User: The target is a land-plant phosphoglycerate mutase: MELKNQYWVLRHGRSKPNERGLIVSHLSNGVLEEHALSSEGVKQAQEAGYQLIKELAIINFPLEKVRIYCSPFSRTVDTAKAVAEVLKINPSQIQYSEHLRERYFGPDLELKSHEHYPEIWALDEYDSLVGPAGGESVADVAARLAKIIEQIETDCQGFAVVVVSHGDPLQIFQTIIKAAVSGVANYLRDGANYDHLVLSKHRTYALQTGELRRIP

The starting design is a 63-residue minibinder: MKFYTEEELEAMSADELLKLIMVFRKALPRAKREGNSGPVKANLFLMYHIQQRKRYGNPEYDG

Modelled complex:
């Protein structure tokens, strides 16, 4: 499959939930200001903006053709706005999508210790089609990410697209993009079949907070 | 049922740990009914963390 745009992924900068060691994964909590970006996270986001300018300059890509798609969570909104400010992009041009939101880990884990993440990820390796109780599986996230990728490819042609989201969604985003581009599997088509073996290794593509990465 | 020390778990591969995790998870419902889930959960905690570290390194554990 040929993508019509060039893609970068950006994991939000260090957030207050990161500093507190908390899982904040339900939309109702993620939008709260108390779970927003930390001061260190703002600096990371600004640095990602400068990195993007440098990378675009290397390929002679005009800043006018940058588009930002963002999760509605406060920590990702703050990250996207910092990047937009560095690039001198009007923040009203940021496109928000709930499809880019954090993976929901279920009511039992919401606001609990981040020490629960290794359990979730070990079980993803065992069966990525099953999620934590009341939460999303890797396959559930892949399905909604395929929808936003399709939307972006419909909205834009010949753009530099920056996708601002979270750890697990961006690991899964990279997984499905690589599979589609390499011809291994087409997760972007309607009725796609989500193969556990491909999805089970999404942690291979882990990002640090504030990390900007050009993909595939 | 054998419980493993951290040193014993560190000697295992990520694939071996995943298999052991599934064994311990299958034992957990009975252990809960018998009031003995504490030791099983403690061993699972170590297994999850060591398994992920061996597979992917020491990544940040937050979203």
């Amino acid at each position: 499959m040929e993508l019509k745009n060039q893609y970068w992924v950006l994991r939000h900068g260090r957030s207050k939930p990161n500093e507190r060691g908390l899982i904040v994964s339900h939309l109702s909590n993620g939008v709260l200001e108390e779970h927003a970006l930390s001061s260190e996270g703002v600096k990371q986001a600004q640095e990602a903006g400068y990195q993007l300018i440098k990378e675009l300059a290397i390929i002679n890509f005009p800043l006018e053709k940058v588009r930002i798609y963002c999760s509605p969570f406060s920590r990702t909104v703050d990250t996207a706005k910092a990047v937009a400010e560095v690039l001198k992009i009007n923040p009203s041009q940021i496109q928000y999508s709930e499809h880019l939101r954090e993976r929901y880990f279920g009511p039992d884990l919401e606001l609990k210790s981040h020490e629960h993440y290794p359990e979730i990820w070990a079980l993803d390796e065992y069966d990525s089609l099953v999620g934590p109780a009341g939460g999303e599986s890797v396959a559930d996230v892949a399905a909604r990410l395929a929808k936003i990728i399709e939307q972006i490819e419909t909205d834009c042609q010949g753009f530099a697209v920056v996708v601002v989201s979270h750890g697990d969604p961006l690991q899964i985003f990279q997984t499905i993009i690589k599979a589609a581009v390499s011809g291994v599997a087409n997760y972007l088509r309607d009725g796609a079949n989500y193969d556990h073996l491909v999805l089970s290794k999404h942690r291979t593509y882990a990002l640090q907070t504030g990390e900007l990465r050009r993909i595939p | 049922m054998k419980f493993y020390t951290e040193e014993e778990l560190e000697a295992m591969s990520a694939d071996e740990l995943l298999k052991l995790i599934m064994v311990f998870r299958k034992a957990l419902p009975r252990a809960k009914r018998e009031g003995n889930s504490g030791p099983v959960k403690a061993n699972l905690f170590l297994m999850y963390h060591i398994q992920q570290r061996k597979r992917y390194g020491n990544p940040e554990y937050d979203g």

How does it sit?

Model: All structures and changes in binding here are predicted, not measured. The binder's second and third helices lie against the target's helical stretch from H114 to Y126. From helix 2, L18 and M22 touch target Y126, and R25 pairs with target E119. From helix 3, Y48, H49 and Q52 cover target P118, while Q51, R55 and Y56 meet target E125. The binder's tail loop, P59 to G63, reaches toward target R11 and H12.

User: With that as the parent sequence, what happens in a trial of R25F and Y61M?

Model: Predicted binding is reduced. F25 still touches target L123 but cannot form arginine's salt bridge with E119. M61 keeps target P118 and adds a backbone hydrogen bond to H114, but leaves W121. Either loss could matter.

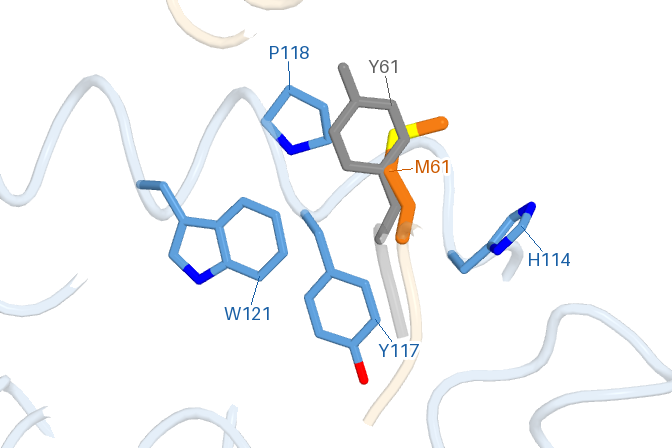
Y61M, with the old side chain gray, the new one orange, and target H114, Y117, P118 and W121 blue. Only one of the repeated predictions is pictured each time, with dashes for its possible hydrogen bonds; the text counts only contacts that most of the models share.

User: What about Q51R alone, in helix 3?

Model: It comes out far behind in the prediction. A hydrogen bond to target E125 becomes a salt bridge, and R51 also touches A122, which looks favorable. Binder Y61 loses target W121, but the contacts do not clearly explain so large a drop.

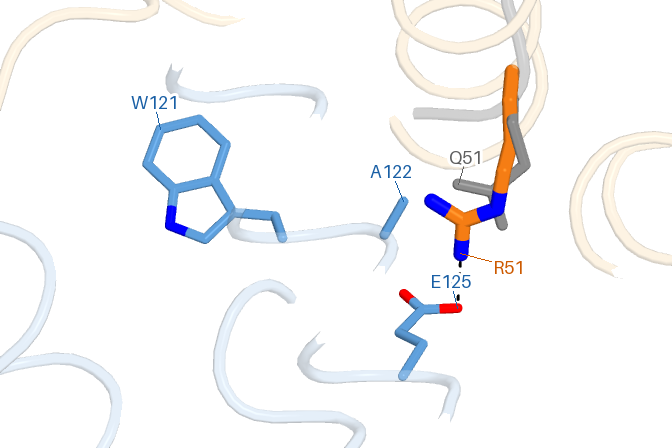
Q51R with target W121, A122 and E125.

User: And I21G in helix 2, with E60D and Y61F in the tail?

Model: These are predicted to destabilize the complex. I21 only grazes target A122, but glycine may weaken the helix. D60 keeps the salt bridge to target R11, while binder D62 loses its own. F61 retains target P118 and W121 and adds H114.

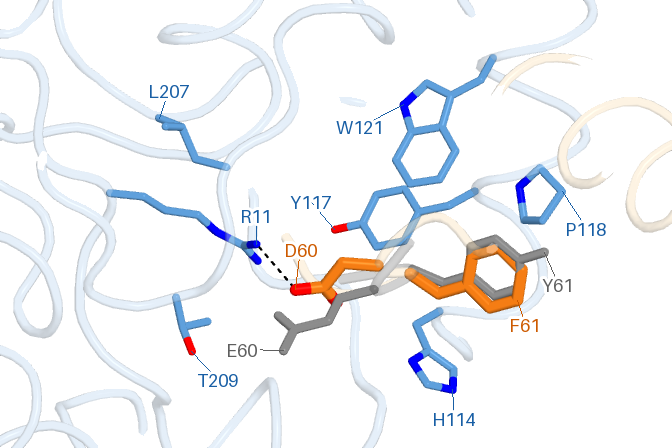
E60D and Y61F with target R11, H114, P118 and W121.

User: How do L18R, Y48H and E60Y fare?

Model: Predicted binding is greatly reduced, and no reliable pose emerges, so the new contacts are unknown. The replacements remove the leucine against target A122, E125 and Y126, the tyrosine over P118 and E119, and a charge partner for R11.

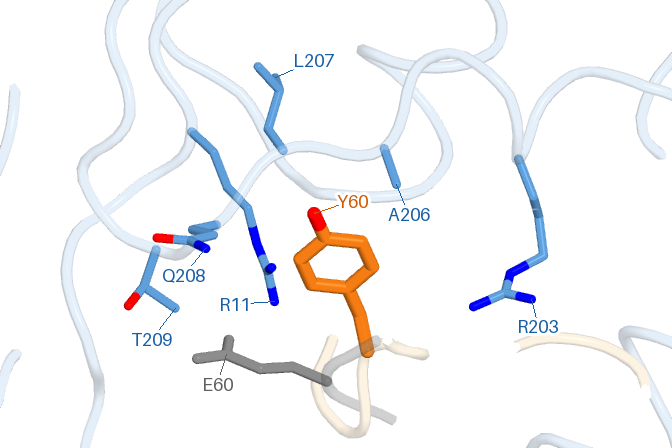
E60Y with target R11, R203, Q208 and T209.

User: What does R55S do in helix 3?

Model: It falls behind the parent sequence in the prediction. Arginine lies against target E125 and forms a salt bridge with it, whereas serine hardly reaches it. That pairing apparently outweighs any repulsion between R55 and nearby target K201.

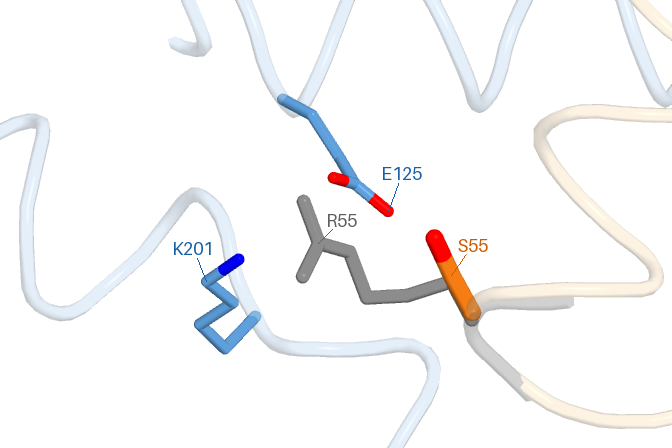
R55S with target E125 and K201.

User: Suppose the replacements are R25K, Y48F and D62E?

Model: Predicted binding is reduced. K25 preserves the salt bridge to target E119, and F48 keeps P118 and E119 while adding A122. The clearest loss is in the tail, where D62 bonds to target R11 and N18 but the longer E62 only brushes them. That suggests a cause without isolating it.

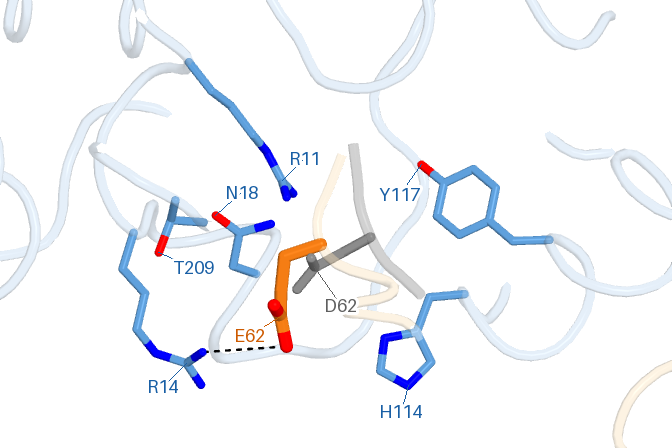
D62E with target R11, R14 and N18.

User: What comes of I21A, Q52L and E60N?

Model: The trio is predicted to destabilize the complex. A21 has no lasting target contact. L52 still rests on target P118 and W121 but lacks glutamine's hydrogen bond to R203, and neutral N60 gives up the salt bridge to R11. Binder G63 also loses its bond to target H12.

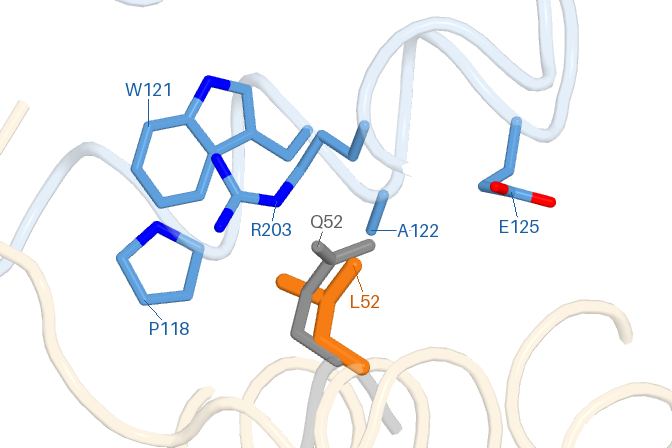
Q52L with target P118, W121 and R203.

User: And R55N, P59K and Y61Q together?

Model: They come out far behind in the prediction. N55, like serine, scarcely reaches target E125. Position 59 trades contact with target R203 for A206 and a hydrogen bond to the T204 backbone. Q61 keeps target W121 but leaves P118. Losing a charge pair and an aromatic surface plausibly outweighs the gains.

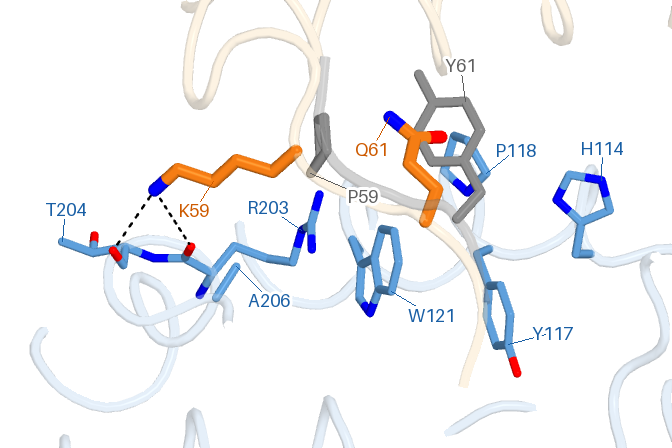
Y61Q and P59K with target P118, W121, R203, T204 and A206.

User: What is the effect of Y48W and Y61I?

Model: Predicted binding is sharply reduced. W48 touches target P118 and E119 just as tyrosine does, while I61 holds W121 but loses P118. A branched side chain may substitute poorly for a flat ring, though the bulkier W48 could also contribute.

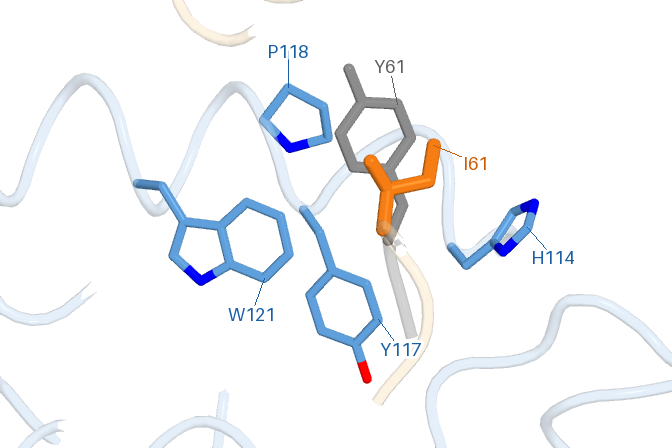
Y61I with target P118 and W121.

User: How about L18W in helix 2 and F45Y in helix 3?

Model: This pair is predicted to destabilize the complex considerably. W18 meets the same target A122, E125 and Y126 as leucine, and Y45 hydrogen-bonds to E115 where phenylalanine simply rests against it. However, binder R55 no longer lies against target E125, and binder E60 loses its R11 salt bridge. Extra bulk may shift the fit.

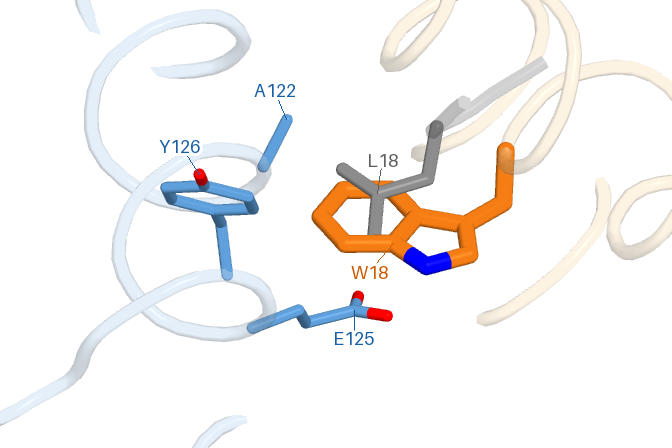
L18W with target A122, E125 and Y126.

User: What happens with L18Q and D62L?

Model: The prediction puts them far behind. Polar Q18 only skims the target patch that leucine covers, and L62 forfeits aspartate's bonds to target R11 and N18 without settling anywhere. Binder Q51 and E60 also lose their links to target E125 and R11, respectively.

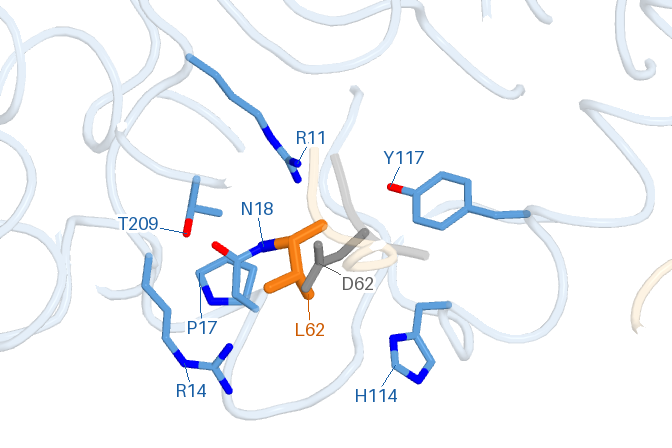
D62L with target R11, N18, H114 and Y117.

User: Where does a trial of Q52A, P59Y and G63M land?

Model: Predicted binding is improved, and this becomes the parent sequence. A52 keeps target P118 and W121 without the hydrogen bond to R203, and Y59 covers those same rings in place of proline's R203 contact. M63 keeps a backbone bond to target H12 and leans on Y117, losing glycine's bonds to Y117 and G167.

Binder Y56 takes up target W121 as Y61 shifts from it toward H114, and binder E60 loses its R11 salt bridge. The small alanine may make room for the tyrosines, but no replacement can be credited alone.

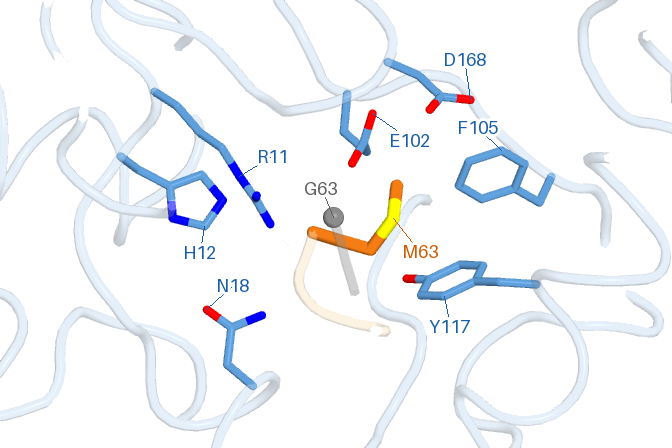
G63M with target H12, Y117 and D168.

User: From there, what do L18M, Y48F and M63K do?

Model: They come out behind in the prediction, even though K63 adds a salt bridge to target D168 and a backbone bond to N18. F48 keeps tyrosine's contacts, but M18 loses target Y126. Binder Y56 also loses its hydrogen bond to target E125, and binder D15 now sits near that like charge. These costs may outweigh the new pairing.

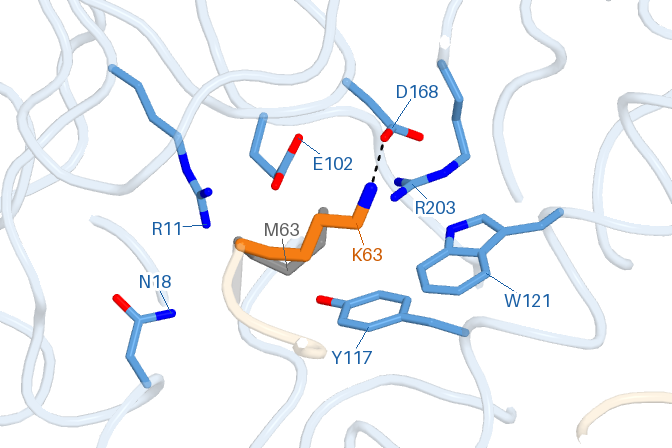
M63K with target N18, Y117 and D168.

User: And D62P with M63G?

Model: These are predicted to stabilize the complex, and both are carried forward. In the parent sequence, D62 bonds to target R11 through the backbone, pairs with R14, and touches N18 and T209. Proline exchanges all that for the rings of target Y117 and W121. G63 leaves Y117 but keeps the H12 bond, while binder Y59 loses target P118. Proline may stiffen the tail against an aromatic surface, though its effect is not separated from glycine's.

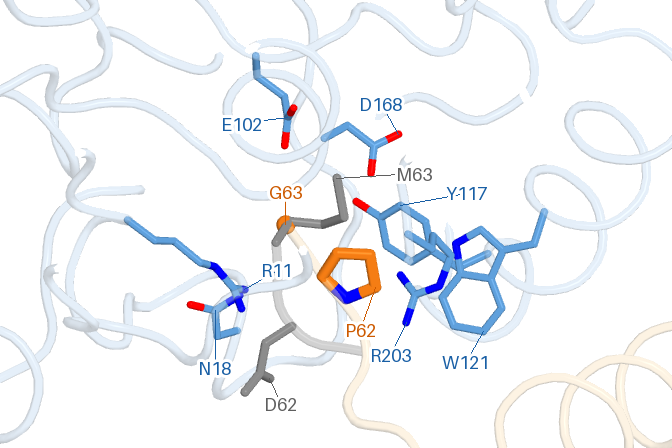
M63G and D62P with target R11, Y117 and W121.

User: What does Q51R do in this parent sequence?

Model: Here predicted binding is improved, so R51 is kept. As before, the hydrogen bond to target E125 becomes a salt bridge and contact with A122 is added, but now no other contact is lost. The same replacement is far behind in the starting design, so its value appears to depend on the changes at binder positions 52, 59 and 62.

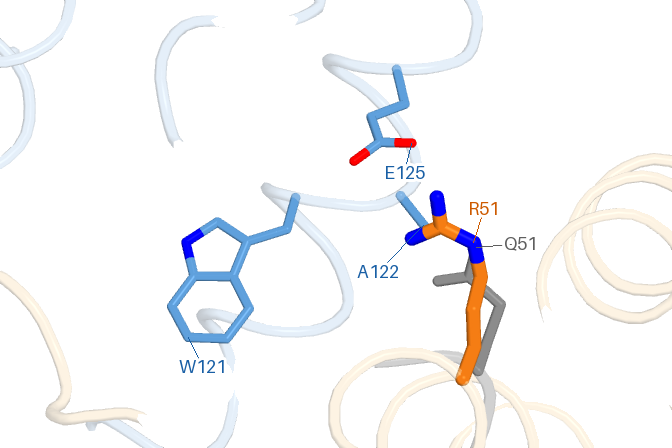
Q51R with target W121, A122 and E125.

User: What about R51F, R55Q and G63E?

Model: That set comes out behind in the prediction. F51 still touches target A122 and E125, and Q55 hydrogen-bonds to E125, but neither is charged, so the salt bridges disappear. E63 touches target N18 and loses the backbone bond to H12. Either kind of loss could contribute.

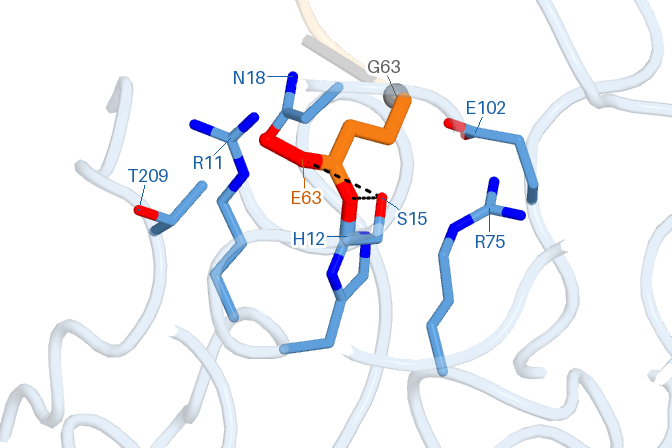
G63E with target H12, N18 and R75.

User: And E60L in the tail?

Model: It is predicted to destabilize the complex. In this parent sequence, E60 again forms a salt bridge with target R11, and also touches Q208 and hydrogen-bonds to the T209 backbone. Leucine only brushes target R203. This polar site seems to need the carboxylate.

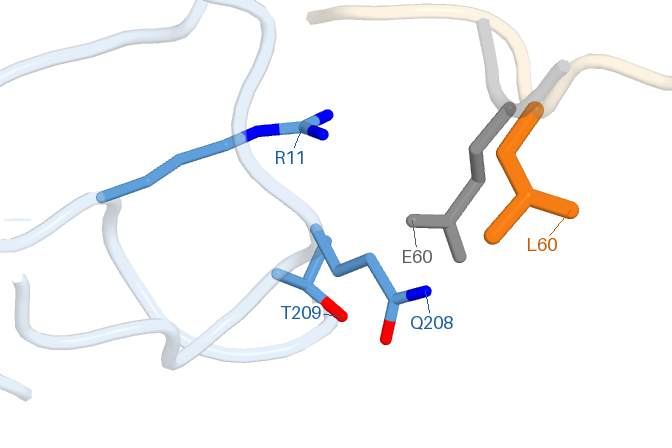
E60L with target R11, Q208 and T209.

User: Which design is best overall?

Model: The one carrying Q51R, Q52A, P59Y and D62P, with G63 restored. Its predicted binding is greatly improved over the start, and its interface is modelled with confidence.

Its sequence is: MKFYTEEELEAMSADELLKLIMVFRKALPRAKREGNSGPVKANLFLMYHIRARKRYGNYEYPG

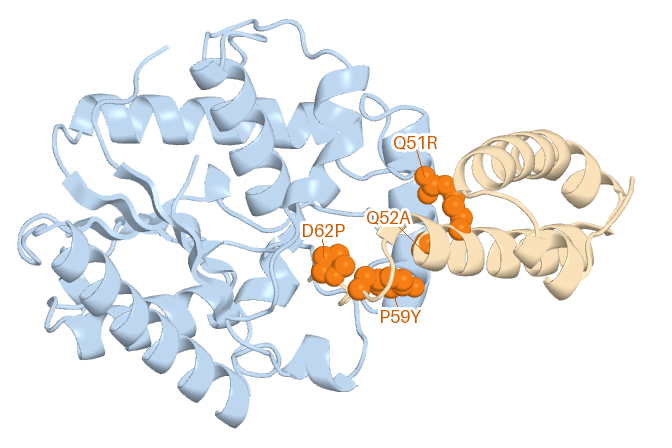
The final complex, with the target pale blue, the binder pale orange and side chains that differ from the start as orange spheres.

User: What does this target want from a binder?

Model: The predictions favor ring-shaped side chains over target Y117, P118 and W121, supplied by binder Y48, Y56, Y59, Y61 and P62, with a small A52 among them. They also favor opposite charges around that patch: binder R55 against target E125, joined by R51 once position 52 and the tail are remodelled, binder E60 against target R11, and probably binder R25 against target E119. Leucine at binder position 18 suits the surface by target Y126, and G63 keeps the tail bonded to target H12.

The predictions argue against a short, neutral side chain at binder position 55 or a hydrophobic one at 60. Replacing binder L18 or Y61 also looks risky, although that evidence comes only from combined replacements. A new salt bridge is not enough by itself, and seems to help when the surrounding contacts stay intact.